# Nanobody design against a Chlamydiia acylphosphatase

The target is an acylphosphatase from Chlamydiia: MSDFEFKNIKLELHVIVWGRVQGVGFRMAARHYALKYNLVGSVQNLEDGNVEIFAQGSRQELEKFIQDIKDHFNHGYIARMDTKYSKPTHAFHQFMILS

The starting nanobody, numbered sequentially along its chain: QVQLQESGGGLVQAGGSLRLSCAASGGTSSIYLMAWFRQAPGKAREFAAGIVRSDGYTDYEDSVKGRFTISRDNAKNTMYLQMNSLKPEDTAVYYCAAFLPLGGPGFYGADRANYWGKGTQVTVSS

The predicted pose of the binder on its target:
Amino acid sequence: MSDFEFKNIKLELHVIVWGRVQGVGFRMAARHYALKYNLVGSVQNLEDGNVEIFAQGSRQELEKFIQDIKDHFNHGYIARMDTKYSKPTHAFHQFMILS
Amino acid sequence: QVQLQESGGGLVQAGGSLRLSCAASGGTSSIYLMAWFRQAPGKAREFAAGIVRSDGYTDYEDSVKGRFTISRDNAKNTMYLQMNSLKPEDTAVYYCAAFLPLGGPGFYGADRANYWGKGTQVTVSS
């Protein structure tokens, strides 16, 4: 598979975000950036105070999505962001904020 | 320049209700998102509720979900926050905030609204 063909494969991004990320409008911003890149997936507050994101799209779209979130919430909000790319494991049809 | 004016704050007993209003004026057609933030004494300003202008999509901070309802009257360029079942921990200054679209001036974030109102005090007594 060529590098060009690989770039067009749909991927799933799973993110856990630590920091001052609940109660700051994080989920609304994540949805906005997901819609900007036509991503599907979800964002959810976790009981431990973290935020969980699933997003599906091309690698380029997903990388831009993550960078926009980092730019929106400077280093004072996001303490850590763990990311994992994989094949799609969920059937998403839109980008949703989950409770 | 967008100008935001809050009203409707006051003193209420626990279990009571208040309705906050935020009237927007000036260049309001460019606004993407309006939100209510609140700040209790000695605490950071926190998101309470938000509404996207174009599609009416809403989100709520978990501690107010089910008790607070955000809405908007587009004809009046006014956003509302209906606050029911108020608790002493809801005591705060409530700020109206407006956000412009991404790619324009400013960015979205807890402290990065493009425009803020002056705030309205809500005090919930036991």

All structures and outcomes here come from computational prediction, not from measurement.

## The CDR2 and CDR3 loops

Trial 1 puts asparagine in place of both Thr58 and Tyr108, and serine in place of Ala110, and probably leaves the binder holding the target less tightly. In the starting design, Tyr108 rests against the target's His32 and His72, Ala110 meets the target's Val24, and Thr58 grazes its Met28. The variant has no reliable pose. Smaller or more polar side chains may cover these surfaces poorly, but no one swap can be blamed. The starting design remains the current lead.

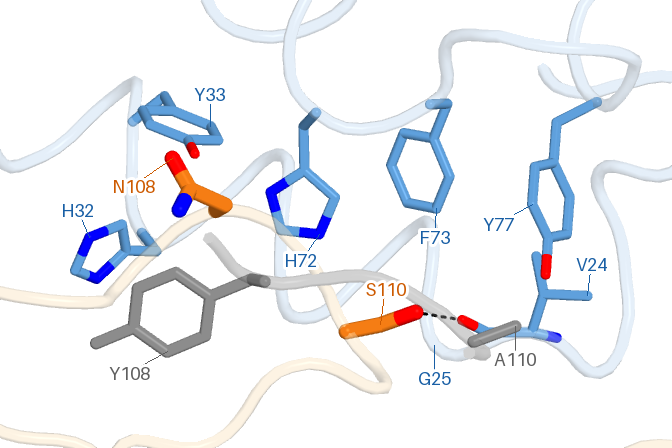
Asparagine in place of Tyr108 and serine in place of Ala110 near the target's Val24, His32 and His72, with old side chains gray, new ones orange and target residues blue. Only one of the repeated predictions is pictured each time, with dashes for its possible hydrogen bonds; only those that persist from model to model count as bonds in the text.

Trial 2, with leucine in place of Tyr57 and isoleucine in place of Tyr108, is classed as roughly neutral for predicted affinity. Leu57 still touches the target's Arg31 but gives up tyrosine's packing and hydrogen bond with the target's Ile97. Ile108 loses the packing on both target histidines, yet its backbone still hydrogen-bonds to His72. The binder's Lys65 also lets go of the target's Ser99. The contacts do not explain why these losses cost so little. Neither swap is kept.

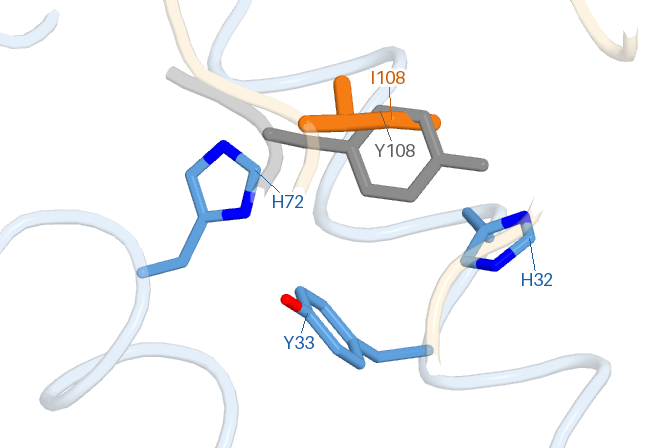
Isoleucine in place of Tyr108, with the target's His32, Tyr33 and His72.

With arginine in place of Tyr57 and aspartate in place of Gly109, the predicted grip in trial 3 is far looser than before. No dependable pose emerges. Arginine would bring a positive charge up to the target's Arg31, while aspartate adds bulk and charge where glycine only brushes the target's Val24, His72 and Phe73. Either could be responsible, and both are dropped.

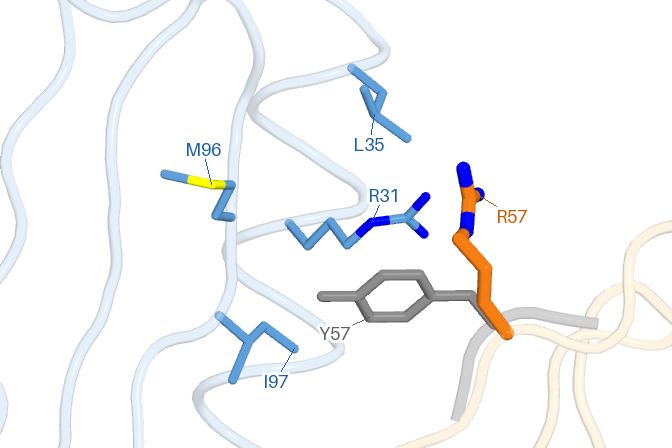
Arginine in place of Tyr57, laid onto the earlier pose beside the target's Arg31 and Ile97.

In trial 4, modelling tyrosine in place of Asp55 and valine in place of Leu102 suggests much poorer binding. Asp55 forms a salt bridge with the target's Arg31, which neutral tyrosine cannot reproduce, whereas Leu102 only skims the target's His32. The lost charge pair is the likelier cause, though the variant's pose is too uncertain to show it. The current lead stands.

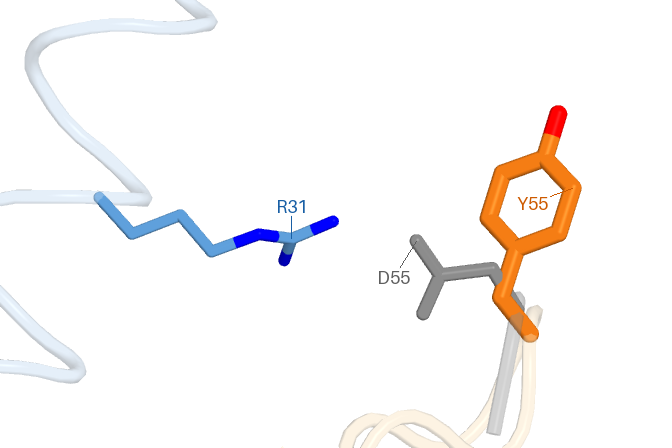
Tyrosine in place of Asp55, laid onto the earlier pose next to the target's Arg31.

Trial 5 brings glycine in place of Asp59 and phenylalanine in place of Tyr108, and the binder probably holds on far less tightly. Asp59 pairs with the target's Arg27 and lies against its Met28 and Ile97. Glycine has no side chain for either job, while phenylalanine removes only a hydroxyl from the ring facing the target's histidines. That points to position 59, although no trustworthy pose confirms it. Both swaps are discarded.

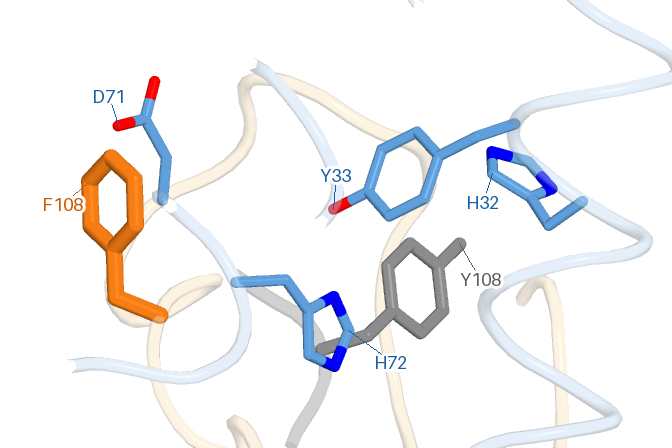
Phenylalanine in place of Tyr108, laid onto the earlier pose near the target's His32 and His72.

Trial 6 combines serine in place of Tyr32, tyrosine in place of Asp55 and histidine in place of Asp111, and is classed as strongly reducing predicted affinity. The original residues respectively pack and hydrogen-bond with the target's His32, pair with its Arg31, and hydrogen-bond to its Tyr77. The variant finds no clear pose and is set aside. Both variants lacking Asp55 fare badly, which fits a useful salt bridge without proving it.

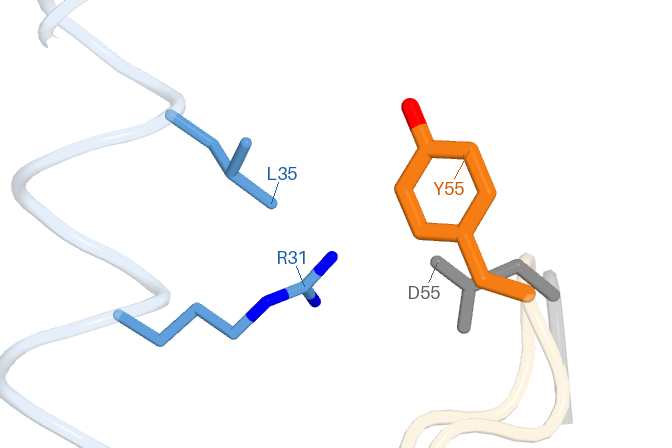
Tyrosine in place of Asp55, with the target's Arg31 and Leu35.

## CDR3 and the face around Met28

With tyrosine in place of Phe99, the predicted grip in trial 7 is looser than before. This CDR3 phenylalanine has no consistent contact with the target, and the variant cannot be placed reliably, so contacts do not explain why one added hydroxyl matters. The current lead keeps Phe99.

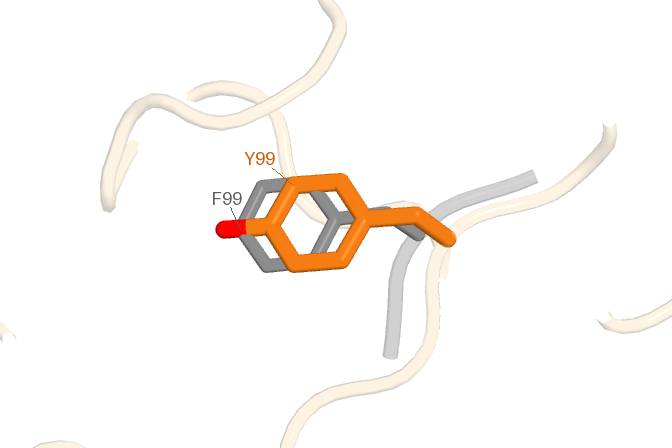
Tyrosine in place of Phe99, with no target residue close enough to be drawn.

In trial 8, modelling leucine in place of Asp111 suggests better binding. The hydrogen bond to the target's Tyr77 disappears, and leucine makes no lasting contact to replace it. The contacts therefore do not account for the gain. Removing a charge near the target's Val24 and Tyr77 may help in this setting, but that is conjecture. This variant becomes the current lead.

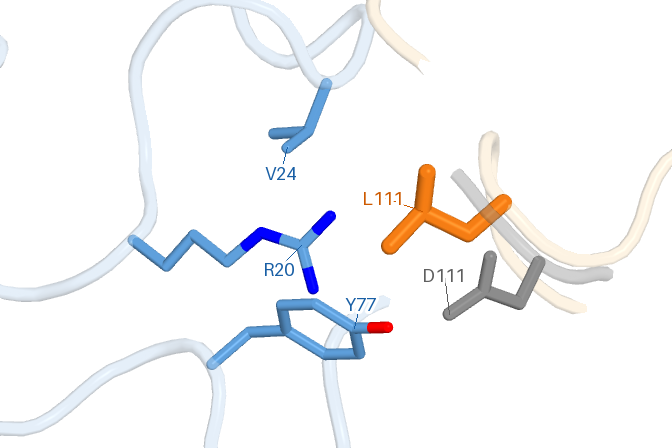
Leucine in place of Asp111, with the target's Arg20, Val24 and Tyr77.

Trial 9 puts aspartate in place of Leu33 and arginine in place of Leu102, probably leaving the binder attached far less tightly. Leu33, in CDR1, sits against the target's Met28, while Leu102 has no regular partner in the current lead. A carboxylate is a poor match for methionine's nonpolar side chain and could be why no credible pose appears. Neither swap is carried forward.

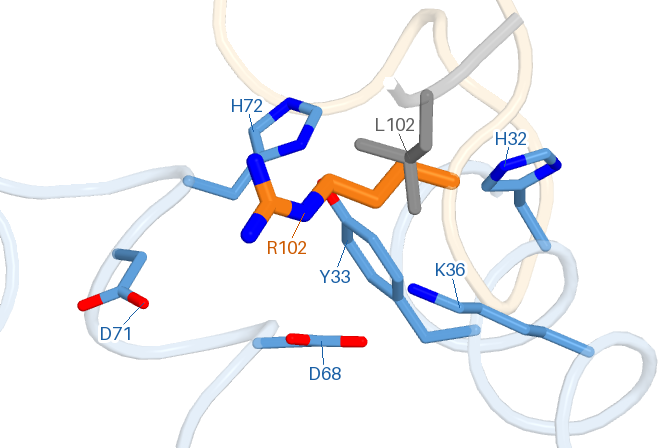
Arginine in place of Leu102, laid onto the earlier pose near the target's Tyr33, Asp68, Asp71 and His72.

Trial 10, with methionine in place of Tyr57, is classed as lowering predicted affinity. Methionine keeps the packing against the target's Arg31 and Ile97 but loses the hydrogen bond to the Ile97 backbone. That bond may contribute, yet the leucine variant in trial 2 also lacks it and holds level alongside a second swap, so it seems not to be indispensable. Tyr57 stays.

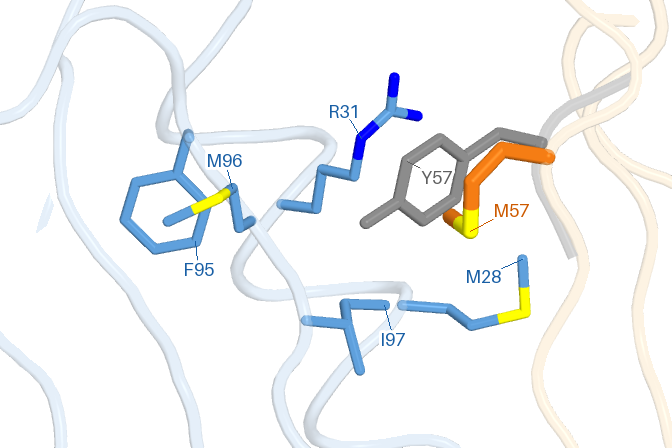
Methionine in place of Tyr57, with the target's Met28, Arg31 and Ile97.

With valine in place of Leu33 and proline in place of Gly109, the predicted grip in trial 11 is much looser. The shorter valine may not reach the target's Met28 as leucine does. Gly109 has no stable target contact here, but proline restricts the backbone and could distort CDR3. Without a reliable pose, the two possibilities remain open, and the current lead is unchanged.

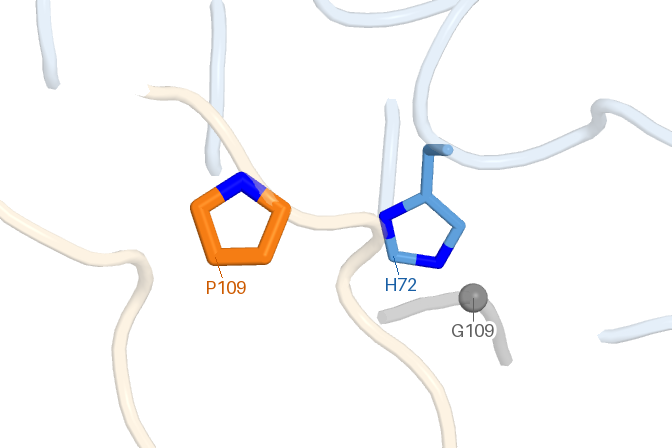
Proline in place of Gly109, laid onto the earlier pose near the target's His72.

## The target's helices and the Tyr77 loop

In trial 12, modelling phenylalanine in place of Val52, tyrosine in place of Phe99 and glutamate in place of Ala110 suggests better binding. Val52 only grazes the target's Met28 and Arg31, whereas the larger Phe52 lies against both and reaches its His32. Tyr99 now meets the target's His72, and Glu110 lightly brushes its Tyr77. The binder also shifts, bringing Leu102 against the target's Asp68, Asp71 and His72.

Fuller coverage of the helices plausibly explains the gain, though no single swap can be credited. Tyr99 is unfavorable alone in trial 7, so its effect may depend on its neighbors. All three swaps enter the current lead.

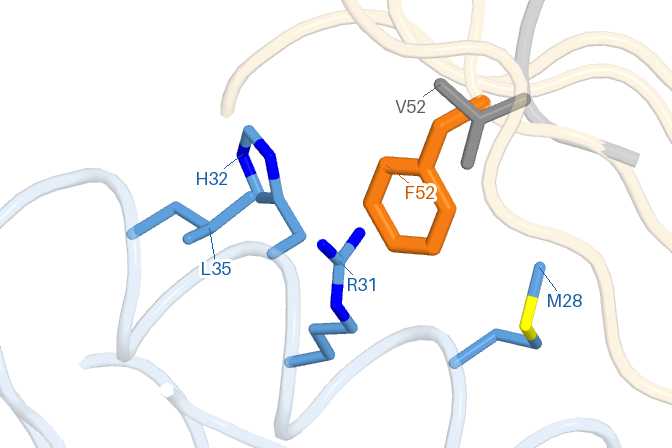
Phenylalanine in place of Val52, with the target's Met28, Arg31, His32 and Leu35.

Trial 13 puts serine in place of Arg112 and probably leaves binding about as tight as before. Serine loses arginine's packing on the target's Phe73 but still touches its His72 and hydrogen-bonds to that residue's backbone. A small polar side chain therefore seems sufficient here. With no gain, Arg112 is retained.

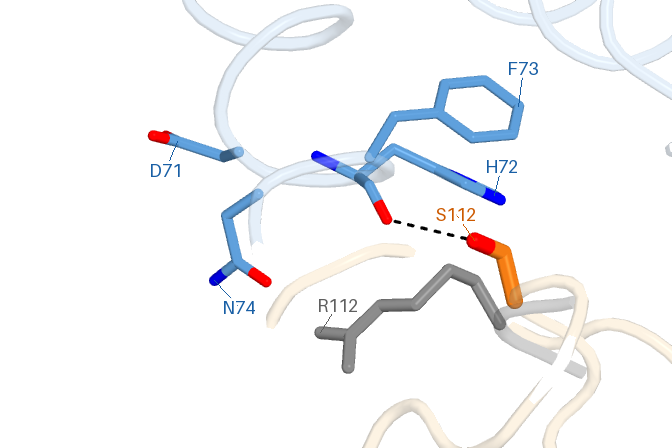
Serine in place of Arg112, with the target's His72 and Phe73.

Trial 14 combines isoleucine in place of Phe52, proline in place of Gly104 and glutamate in place of Leu111, and is classed as sharply reducing predicted affinity. Isoleucine removes the ring spanning the target's Met28, Arg31 and His32. Glutamate puts a charge where Leu111 now nestles against the target's Val24 and Tyr77. Proline stiffens CDR3 at a position with no firm target contact. No convincing pose separates these effects, and none of the swaps is kept.

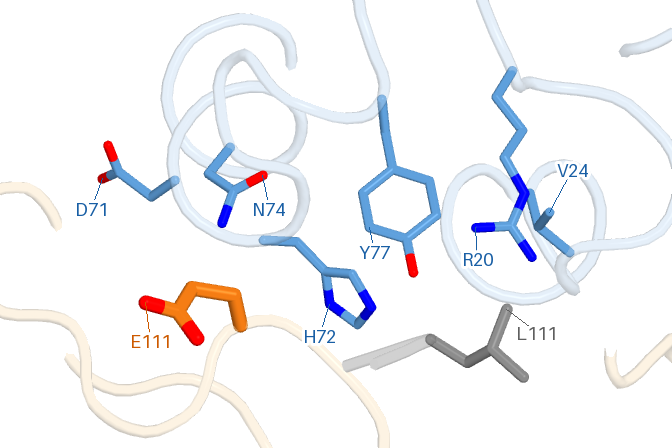
Glutamate in place of Leu111, laid onto the earlier pose near the target's Arg20, Val24 and Tyr77.

With serine in place of Tyr32, arginine in place of Phe52 and tyrosine in place of Arg112, the predicted grip in trial 15 is far looser. Two aromatic rings that touch the target's His32 are removed, and Arg52 might repel the target's Arg31. Tyr112 would have to fit a rigid ring where arginine lies along the target's His72 and Phe73. The pose is unresolved, so these remain guesses, and the current lead stands.

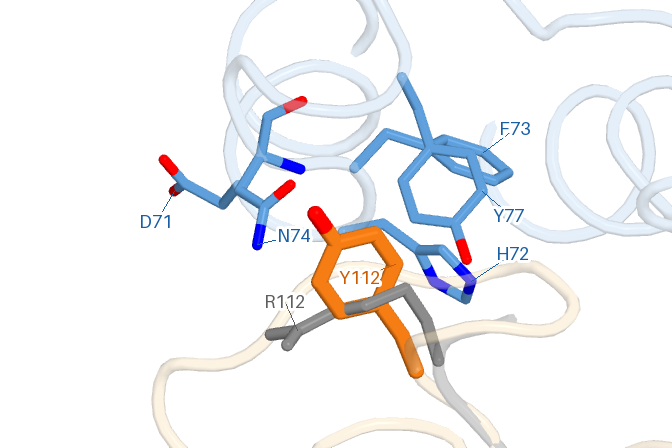
Tyrosine in place of Arg112, laid onto the earlier pose near the target's His72, Phe73 and Tyr77.

In trial 16, modelling isoleucine in place of Leu33 and arginine in place of Leu102 suggests better binding. Isoleucine preserves the nonpolar contact with the target's Met28. Arg102 gives up leucine's packing on the target's Tyr33, Asp68 and His72 but forms a salt bridge with its Asp71, a plausible source of the gain. The same arginine fares badly in trial 9, but there it comes with Asp33 and precedes the shift in pose. Both swaps join the current lead.

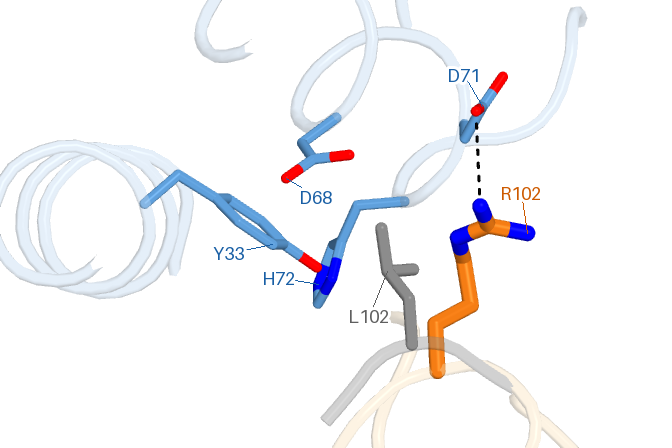
Arginine in place of Leu102, with the target's Tyr33, Asp68, Asp71 and His72.

Trial 17 puts serine in place of Gly103, phenylalanine in place of Tyr108 and aspartate in place of Leu111, and probably leaves binding about as tight. Position 103 has no persistent target contact before or after. Phe108 loses the packing on the target's His72, and Asp111 loses both the packing on the target's Val24 and Tyr77 and a backbone hydrogen bond to Tyr77. The contacts do not explain the level result, which cautions against treating Leu111 as essential. These swaps are not kept.

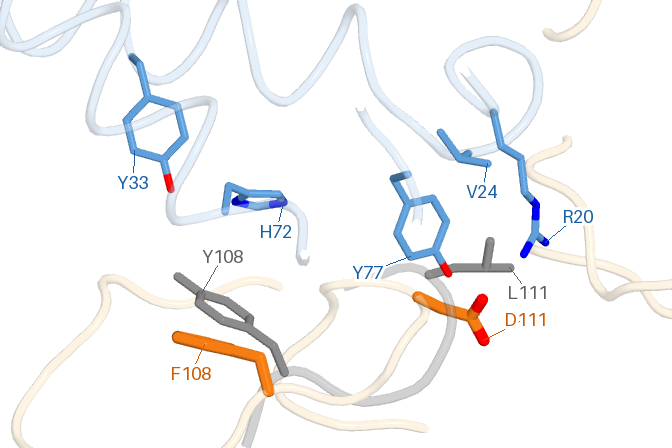
Aspartate in place of Leu111 and phenylalanine in place of Tyr108, with the target's Val24, His72 and Tyr77.

## The interface as a whole

The best design overall comes from trial 16: QVQLQESGGGLVQAGGSLRLSCAASGGTSSIYIMAWFRQAPGKAREFAAGIFRSDGYTDYEDSVKGRFTISRDNAKNTMYLQMNSLKPEDTAVYYCAAYLPRGGPGFYGELRANYWGKGTQVTVSS

It differs from the start by Ile33, Phe52, Tyr99, Arg102, Glu110 and Leu111. It is predicted to bind far better, and its modelled interface is a confident one.

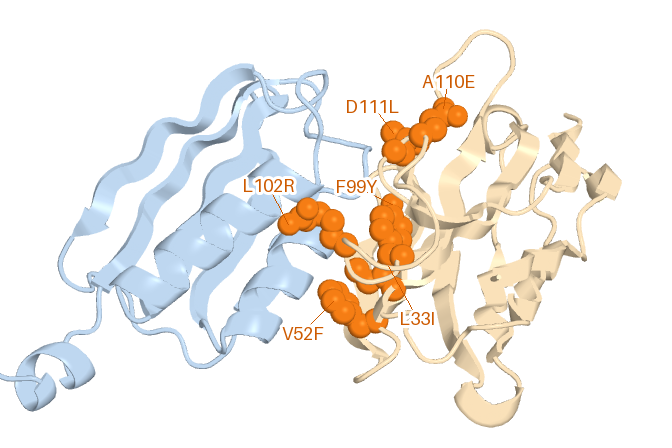
The whole final complex, with the target pale blue, the binder pale orange and the side chains that differ from the start as orange spheres.

The predictions favor nonpolar cover for the target's Met28 and His32, supplied by the binder's Ile33, Phe52 and Tyr32, with complementary charges around it. The binder's Asp55 and Asp59 meet the target's Arg31 and Arg27, and its Arg102 meets the target's Asp71. Tyrosine is the preferred residue at binder position 57, where it both packs and hydrogen-bonds with the target's Ile97. In the framework, Phe37 and Phe47 cover the target's Val24, and Phe47 bonds backbone to backbone with its Gly23, though neither is varied here.

The binder's Tyr99, Tyr108 and Arg112 gather around the target's His72, and Leu111 lies against its Val24 and Tyr77. Positions 108, 111 and 112 tolerate some alternatives. The predictions argue against removing the binder's Asp55 or Asp59, placing a charge at position 33, putting arginine at 52 or 57 beside the target's Arg31, and replacing the CDR3 glycines at 104 or 109 with proline. Each of these warnings rests on combined swaps, so it is a working inference.